# Substitutions in an antibody Fv modelled against a Paracoccus RelE/StbE toxin

The target is a RelE/StbE family mRNA interferase, the toxin of a type II toxin-antitoxin system from Paracoccus. The site spans two helices and neighbouring strand residues, mixing charged and hydrophobic side chains.

Target sequence: MKTLLIAEPAGRDLEAIVDYIARENPAAAENVYRQIARTAAKLPEFPALGRPGRFSGTREMNVAGSPYLIVYEVNVEAVTILAVFHTSRNLAAALRDRMEGS

Starting Fv: VH: QVQLVESGGGVVQPGRSLRLSCAASGFTFSLYRMHWVRQAPGKGLEWVALIFAKIGQTYYSDSVKGRFTISRDNSKNTLYLQLKSLRPDDTAVYYCVGFTLFISSPDGLHWGQGTLVTVSS VL: DIQMTQSPSSLSASIGDRVTITCRASRHVNDDFNWYQHKPGRAPKLLIYEATNLQAGVPSRFSGSGSGTDFTFTISSLQPEDFATYYCQQNYLFFMAFGGGTKVDIK

Predicted complex (target, then binder):
């Protein structure tokens, strides 16, 4: 089973999502965090669960029950979570900025 | 091996300040949401504060809000608690606790051994 | 915040007795629910995680059940080393919340 790695920008994405929601509804914020984290935790065992991503070499997995998308990559030893985005974003632009500028 | 080691406890007078530290090793500290939990003599366990791993958003129990400050330094694998305006009812053993959802339970949960803070005249 | 109502606050029992402790959360916490044993001078020891799962190295006489709001912890046959205080803890919201504890004393 592969190792799960969380890129620093992805960790910041998740916590920003939680902070935003928690201003109005702390219980909803934790539920969203939990849904995203548990979805990510499946990927080392099931790395093909997501679809081929918009950016070459990436895969994308919708988080059931929430409007969030996990962007990840699969290597021989590891699955790395690269980003967590709200599905209303311009994902191609956001991914390009992350992958080329980061 | 996983370790969380608290330090900085001691005897202080009411109204004074104290800073607790918790040194982490044997796990990826930057994946963990960190907490302080305390137990006053003869009382139960009470959650005190938490800090998220990356952005560092913080939350406090009502009993300490405005008086205590939780912080972390991921480059040093260290969690802190600044205790200000101490009262006798802040007397407790203070535990450092780490939690992450990115590792399956129970391996995503770690407790320290505690450090004693005594607030008395 | 989630309130945790644990009962009883204390009990006396004999070696070999079945001991049952209950805990109610003020809102639904699914199965993100732990049980700890705490002895003076030591850190709390995790016994049961995710409501029903026995921690490695914990004797099978310990068990947990329940989900959502109502949780039960059982010691099927009390042993001398089981005299301690037991705590429930929800881990569903990003705040930890603990029950008030149950002190188990020898009768």
């Amino acid at each position: 089973m592969k190792t799960l790695l969380i890129a620093e920008p992805a960790g910041r994405d998740l916590e920003a999502i939680v902070d935003y929601i928690a201003r109005e509804n702390p219980a909803a914020a934790e539920n969203v965090y939990r849904q995203i984290a548990r979805t990510a935790a499946k990927l080392p065992e099931f790395p093909a669960l997501g679809r081929p991503g918009r950016f070459s070499g990436t895969r994308e997995m919708n988080v059931a029950g929430s409007p969030y998308l996990i962007v990840y990559e699969v290597n021989v030893e590891a699955v790395t979570i690269l980003a967590v985005f709200h599905t209303s974003r311009n994902l191609a632009a956001a991914l390009r900025d992350r992958m080329e500028g980061s | 091996q996983v370790q969380l080691v608290e330090s900085g406890g001691g005897v202080v007078q009411p109204g004074r300040s104290l800073r607790l530290s918790c040194a982490a090793s044997g796990f990826t500290f930057s994946l963990y949401r960190m907490h302080w939990v305390r137990q006053a003599p003869g009382k139960g366990l009470e959650w005190v504060a938490l800090i998220f791993a990356k952005i560092g958003q913080t939350y406090y129990s009502d009993s300490v809000k405005g008086r205590f400050t939780i912080s972390r330094d991921n480059s040093k694998n260290t969690l802190y608690l600044q205790l200000k305006s101490l009262r006798p009812d802040d007397t407790a053993v203070y535990y450092c606790v780490g939690f992450t959802l990115f590792i399956s339970s129970p391996d995503g949960l770690h407790w320290g051994q505690g450090t004693l803070v005594t607030v008395s005249s | 915040d989630i309130q945790m109502t644990q009962s009883p606050s204390s009990l006396s029992a004999s070696i070999g007795d079945r001991v049952t402790i209950t805990c109610r959360a003020s809102r639904h916490v699914n199965d993100d629910f732990n049980w700890y044993q705490h002895k003076p001078g030591r850190a709390p020891k995790l016994l049961i995680y995710e409501a029903t799962n026995l921690q490695a190295g914990v004797p099978s006489r310990f068990s947990g059940s329940g989900s959502g709001t109502d949780f039960t912890f059982t010691i099927s046959s009390l042993q001398p080393e089981d005299f301690a205080t037991y705590y429930c803890q929800q881990n569903y919201l990003f705040f930890m919340a603990f029950g008030g504890g149950t002190k188990v004393d020898i009768k």

All structures and effects described here come from computational prediction, not measurement. Numbering is sequential along each chain rather than by an antibody scheme. Binder residues are marked heavy or light, and all others belong to the target.

## The heavy-chain loops on the helices

The first mutant is heavy A53L/K54A/L101E. Initially, heavy Ala53 and Lys54 in CDR-H2 make backbone hydrogen bonds to target Glu15, the lysine also pairs with Glu8, and heavy Leu101 in CDR-H3 rests against Arg34 and Ala37. Predicted binding is much stronger, and all three substitutions are kept. In a shifted pose, heavy Leu53, Ala54 and Glu101 meet target Gly11, Glu8 and Tyr33, respectively. This mutant alone cannot apportion the gain.

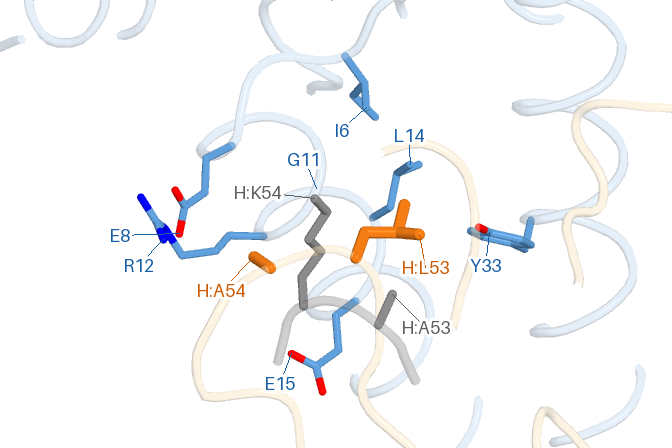
Heavy A53L/K54A near target Glu8, Gly11, Arg12 and Glu15, with old side chains gray, new ones orange and target residues blue. Only one of the repeated predictions is pictured each time, with dashes for its possible hydrogen bonds; a bond that most other predictions lack is treated as absent in the text.

Heavy E101L restores leucine where the glutamate lies against target Tyr33. Predicted affinity falls sharply, so the glutamate stays. Leucine contacts Tyr33 and Arg34, but light Asn30 loses its hydrogen bond to Glu30. An acidic side chain may suit the surroundings of Arg34, although no salt bridge from heavy Glu101 is modelled.

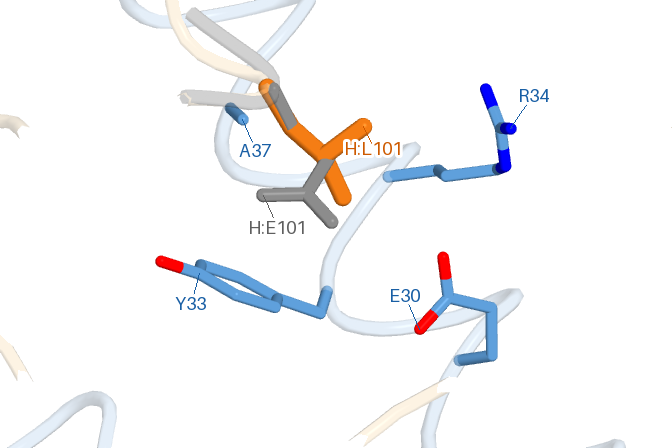
Heavy E101L beside target Glu30, Tyr33, Arg34 and Ala37.

## The light-chain loops and their heavy-chain neighbours

Light Y92G removes a CDR-L3 ring that only grazes target Pro26 and Glu30. It is predicted to be beneficial and is carried forward. Light Asp31 gains a salt bridge to Arg34, light Leu93 reaches Val18, and heavy Thr28 hydrogen-bonds to the Leu4 backbone. Shedding a bulky, little-used side chain may let the Fv settle more favorably.

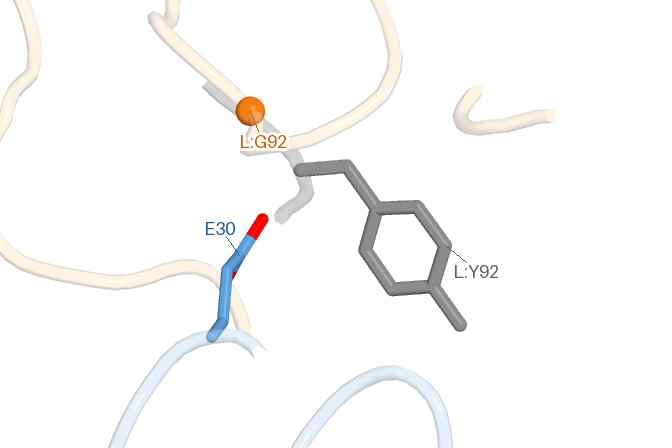
Light Y92G near target Glu30, with the old binder superposed on the new pose.

Light D31E/F94G lengthens the acid paired with target Arg34 and removes a ring lying on Ala22. Predicted binding is much weaker than for the best design so far. The mutant cannot be placed reliably, so its contacts are unknown. Lost hydrophobic cover is a plausible cause, but neither substitution is isolated.

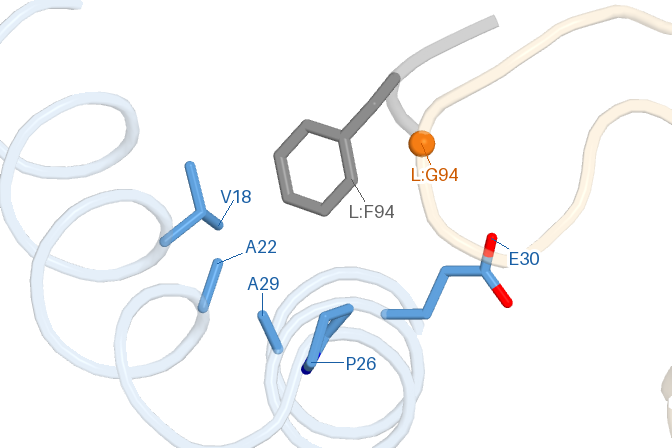
Light F94G laid onto the earlier pose, near target Val18, Ala22 and Pro26.

Heavy Q57L/E101L replaces polar residues that touch target Glu15 and Tyr33, respectively. The pair is predicted to be strongly deleterious and is dropped. The pose shifts, bringing heavy Leu57 to Asp19 and heavy Leu101 to Leu14 and Tyr33, while heavy Thr28, Leu31 and Phe102 leave target Leu4. Heavy E101L, already costly alone, is the likelier cause.

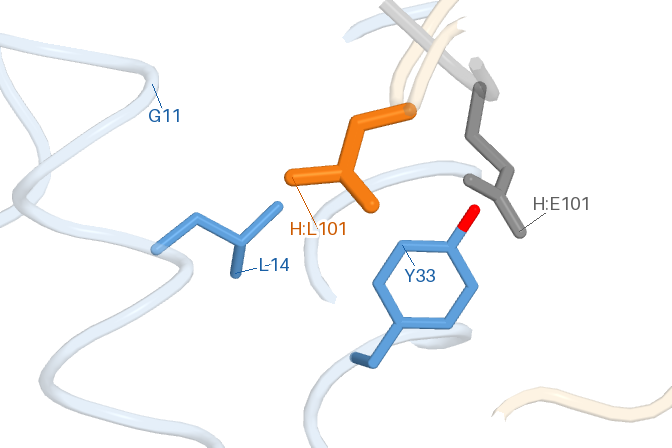
Heavy E101L near target Gly11, Leu14 and Tyr33, with the old binder superposed on the new pose.

Heavy I55G with light D32H removes a side chain that skims target Arg12 and Glu15 and replaces an acid paired with Arg34. Predicted affinity rises, making this the best design so far. Heavy Gly55 forms a backbone hydrogen bond to Glu15, heavy Phe102 gains Tyr33 and Ile81, and light His32 scarcely reaches Arg34. Glycine may help CDR-H2 close around Glu15, though either substitution could contribute.

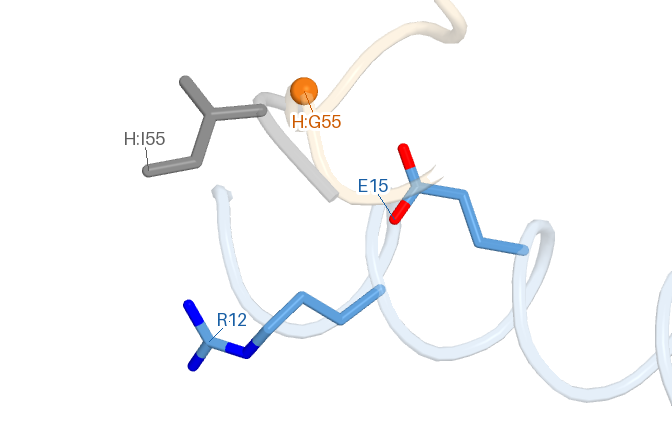
Heavy I55G beside target Arg12 and Glu15.

## The strand edge and the hydrophobic patch

Heavy T28Q alters the CDR-H1 threonine that hydrogen-bonds to the target Leu4 backbone and touches Leu5. Predicted binding is about the same, and the threonine is retained. Glutamine lies against Thr3 and Leu5, which may offset the missing hydrogen bond.

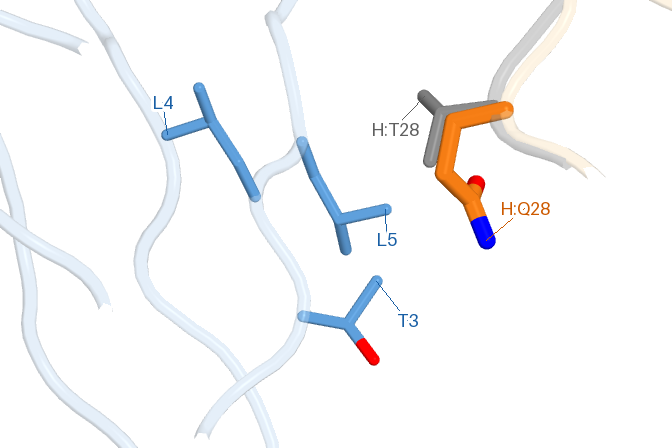
Heavy T28Q along target Thr3, Leu4 and Leu5.

The next mutant combines heavy G55S/F102V with light F94Y. Heavy Gly55 bonds to target Glu15, heavy Phe102 sits among Leu4, Leu14, Tyr33, Ala37, Ala40 and Ile81, and light Phe94 covers Val18, Ala22 and Pro26. Predicted affinity falls steeply, and none is kept. Serine loses the hydrogen bond, valine reaches only Leu4 and Ala37, and tyrosine preserves the old ring's contacts. The heavy substitutions seem likelier causes, but their effects cannot be separated.

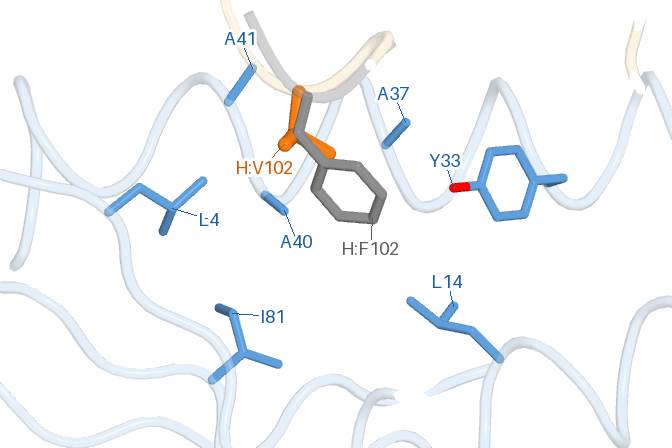
Heavy F102V among target Leu4, Leu14, Tyr33, Ala37, Ala40 and Ile81.

Light N30R/L93H replaces an asparagine hydrogen-bonded to target Glu30 and a leucine against Val18, Ala29, Glu30 and Tyr33. The pair is predicted to be neutral and is not adopted. Light Arg30 approaches the like-charged Arg34, which loses its salt bridge to light Asp31. New hydrogen bonds, including one from light His93 to Glu30, may compensate.

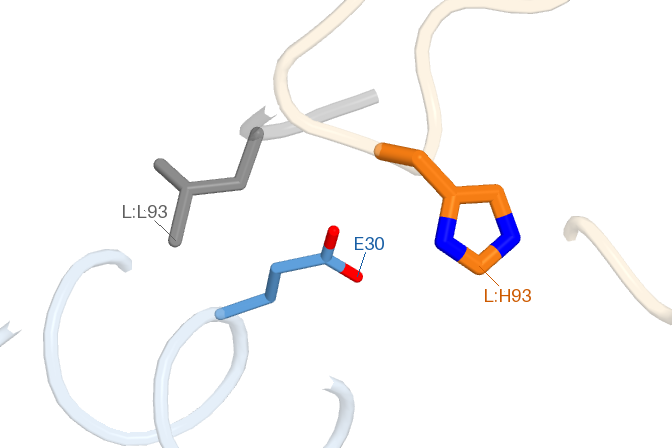
Light L93H beside target Glu30, with the old binder superposed on the new pose.

Heavy F102M with light N30D exchanges the ring in the hydrophobic patch and the asparagine bonded to target Glu30. Predicted affinity holds steady, and the design is left as it is. Methionine touches only Ala37 and Ala40, while light Asp30 takes over the Arg34 salt bridge from light Asp31, perhaps an even trade of charge partners.

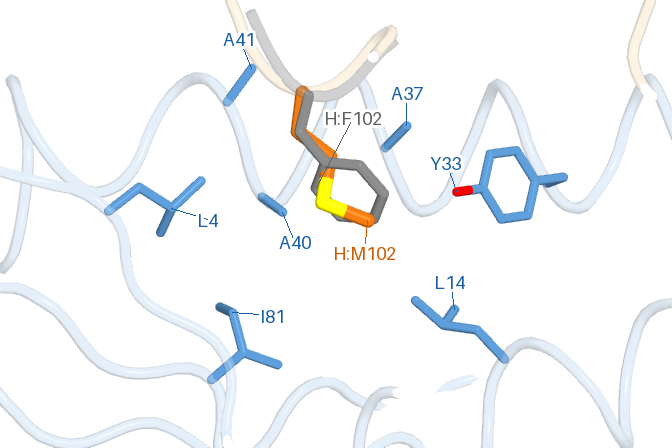
Heavy F102M among target Leu4, Leu14, Tyr33, Ala37 and Ala40.

Heavy F52M/F102M pairs the same patch substitution with replacement of a CDR-H2 ring lying on target Glu15 and Val18. Predicted binding is essentially unchanged, and neither is kept. Heavy Met52 retains Glu15, and heavy Met102 retains Ala37. Flexible hydrophobic side chains apparently suffice at both positions.

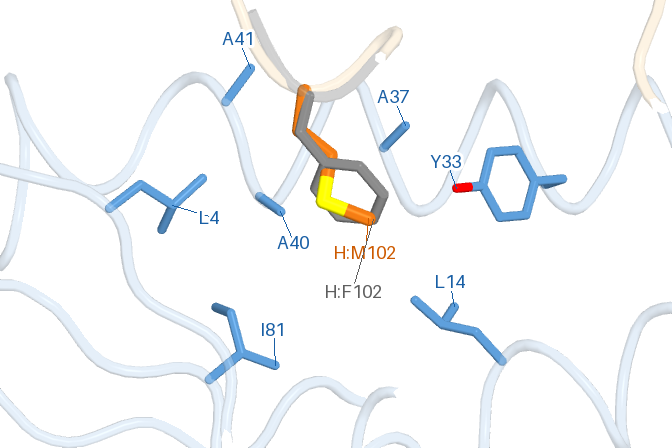
Heavy F102M facing target Tyr33, Ala37, Ala40 and Ile81.

## Around target Glu15 and the adjacent strand

Heavy A54N/G56H with light F94L changes both ends of the site. Heavy Ala54 and Gly56 make backbone hydrogen bonds to target Glu15, the alanine also touches Gly11 and Arg12, and light Phe94 spans Val18, Ala22 and Pro26. Predicted binding is weaker, so the mutant is set aside. Heavy Asn54 bonds to the Glu8 backbone, heavy positions 54 to 56 lose their bonds to Glu15, and light Leu94 keeps only Val18. Larger side chains may distort CDR-H2, though reduced light-chain packing could also matter.

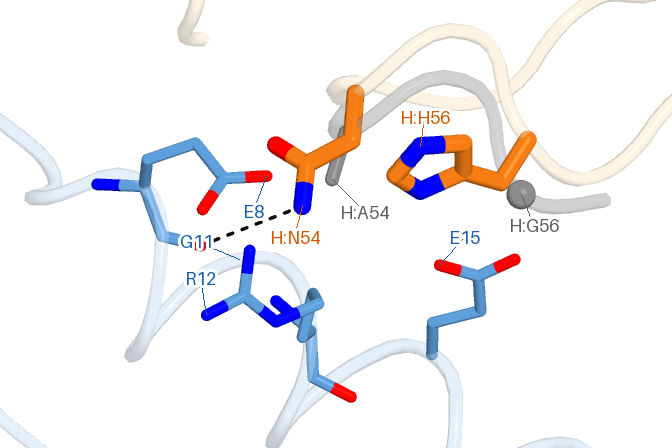
Heavy A54N/G56H near target Glu8, Gly11, Arg12 and Glu15.

Heavy T28I puts a nonpolar residue in place of the threonine bonded to the target Leu4 backbone. The substitution is predicted to be neutral and is not carried forward. Like glutamine, isoleucine rests on Thr3 and Leu5, suggesting that this hydrogen bond is replaceable.

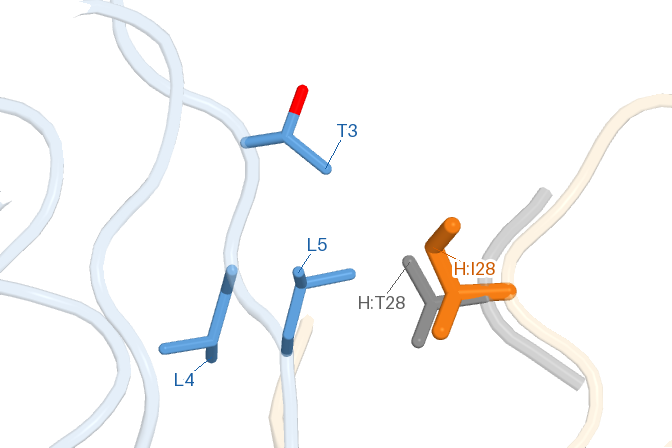
Heavy T28I along target Thr3, Leu4 and Leu5.

Heavy Q57L with light D31N replaces a glutamine hydrogen-bonded to the target Glu15 backbone and neutralizes the partner of Arg34. Predicted affinity stays level, and neither is adopted. Heavy Leu57 lies across Glu15, Val18 and Asp19, whereas light Asn31 makes no lasting contact. Either added packing balances the lost polar interactions, or they contribute little.

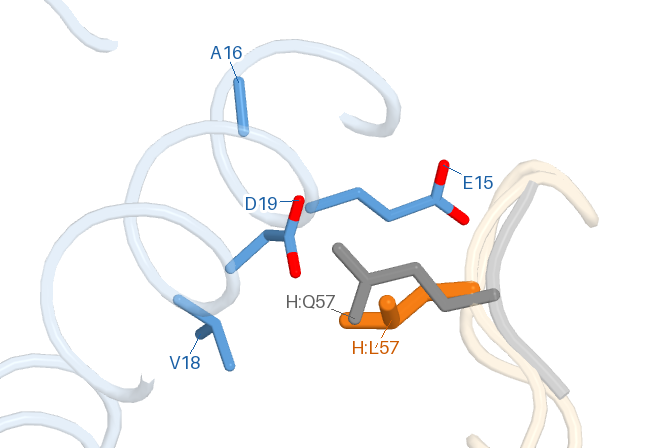
Heavy Q57L beside target Glu15, Ala16, Val18 and Asp19.

## Between the strand and target Tyr33

Heavy S30F/L31G/E101P alters a serine that brushes target Ile6, a leucine on Leu4 and Ile6, and the glutamate on Tyr33. The combination is predicted to be strongly deleterious and is discarded. Heavy Phe30 contacts Ile6, Glu8 and Gly11, and heavy Pro101 meets Tyr33 and Ala37, but heavy Gly31 hardly reaches the strand. Losing the glutamate probably contributes, and the missing leucine or proline's rigidity may add to the cost.

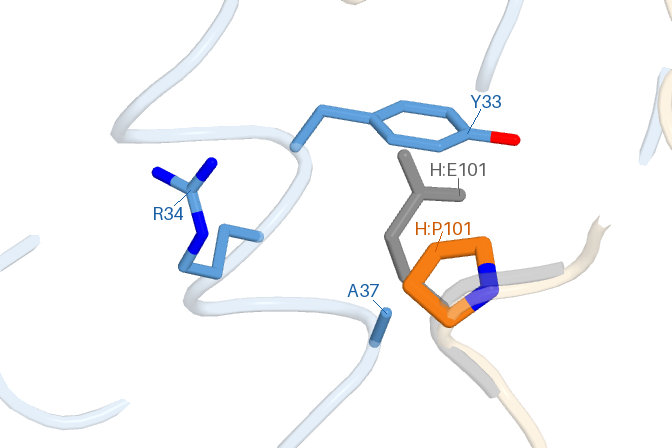
Heavy E101P beside target Tyr33, Arg34 and Ala37.

Heavy F102L changes only the ring that spans the patch from target Leu4 to Ala40 and Ile81. Predicted binding is about as strong as before, and phenylalanine stays. Leucine keeps just Ala37, implying that the ring's wider reach is dispensable. Lost contacts at this position therefore do not by themselves explain the earlier valine-containing mutant.

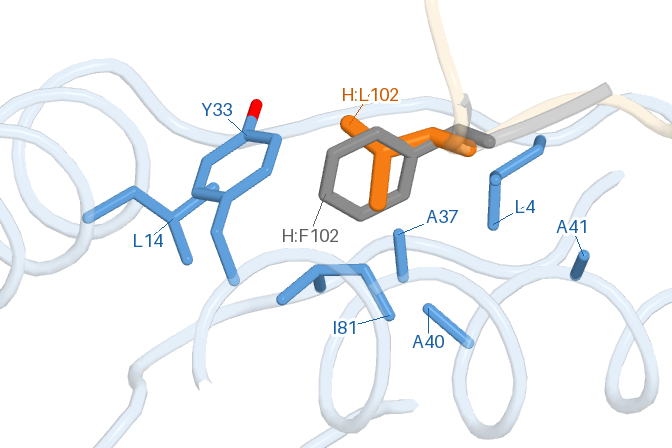
Heavy F102L among target Leu4, Leu14, Tyr33, Ala37 and Ile81.

Heavy T28F/F52Y enlarges the threonine at target Leu4 and Leu5 and adds a hydroxyl to the ring on Glu15 and Val18. There is no appreciable change in predicted affinity, and neither is retained. Heavy Phe28 lies on Leu5 and Ile6, and heavy Tyr52 additionally reaches Tyr33. Both positions appear to have room for larger side chains.

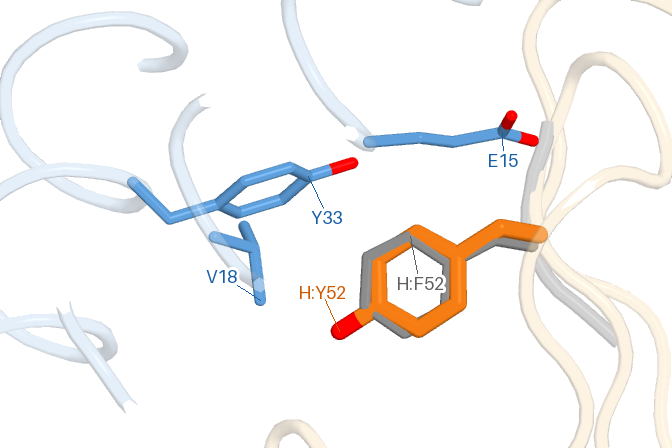
Heavy F52Y beside target Glu15, Val18 and Tyr33.

Heavy S30A/L31V/E101I replaces the serine near target Ile6, the leucine on Leu4 and Ile6, and the glutamate against Tyr33. Predicted binding is far weaker, and the mutant is dropped. The pose moves: heavy Ile101 meets Ile6, Leu14 and Tyr33, heavy Ala30 touches Glu8, heavy Val31 keeps only Ile6, and heavy Thr28 leaves the strand. As with heavy Q57L/E101L, a nonpolar replacement for the glutamate may draw the loop toward Leu14, although the substitutions are not separated.

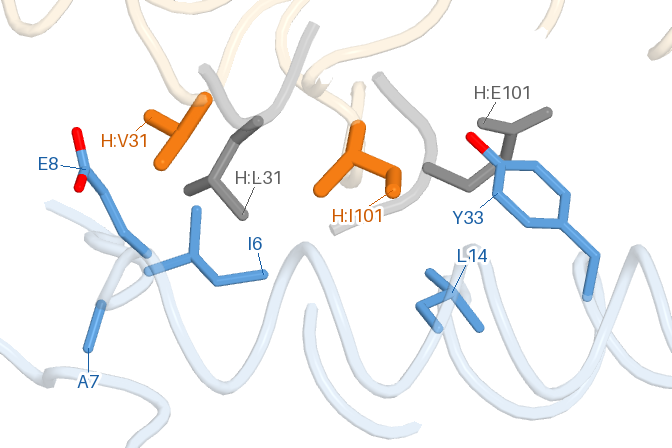
Heavy L31V/E101I near target Ile6, Glu8, Leu14 and Tyr33, with the old binder superposed on the new pose.

## The whole interface

The best design overall carries heavy A53L/K54A/I55G/L101E and light D32H/Y92G. Its interface is modelled with confidence, and its predicted binding is much stronger than that of the starting Fv.

Final Fv: VH: QVQLVESGGGVVQPGRSLRLSCAASGFTFSLYRMHWVRQAPGKGLEWVALIFLAGGQTYYSDSVKGRFTISRDNSKNTLYLQLKSLRPDDTAVYYCVGFTEFISSPDGLHWGQGTLVTVSS VL: DIQMTQSPSSLSASIGDRVTITCRASRHVNDHFNWYQHKPGRAPKLLIYEATNLQAGVPSRFSGSGSGTDFTFTISSLQPEDFATYYCQQNGLFFMAFGGGTKVDIK

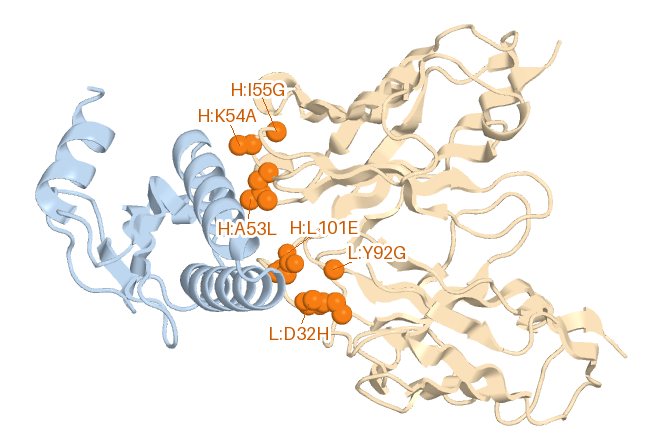
The final complex, with the target pale blue, the binder pale orange and side chains that differ from the start as orange spheres.

The predictions most clearly favor glutamate at heavy 101, against target Tyr33. They also favor small residues at heavy 54 to 56, whose backbone bonds to Glu15, and glycine over tyrosine at light 92. Hydrophobic contact comes from heavy Leu31 on the strand, heavy Phe52 and light Leu93 near Val18, heavy Phe102 around Ala37, and light Phe94 over Val18, Ala22 and Pro26. Heavy 102 accepts leucine or methionine, heavy 52 accepts methionine or tyrosine, and heavy 28 is permissive. Individual salt bridges to Arg34 appear expendable.

The predictions disfavor nonpolar residues at heavy 101. On the less certain evidence of combined substitutions, they also disfavor enlarging heavy 54 to 56 or shrinking heavy Leu31 or light Phe94.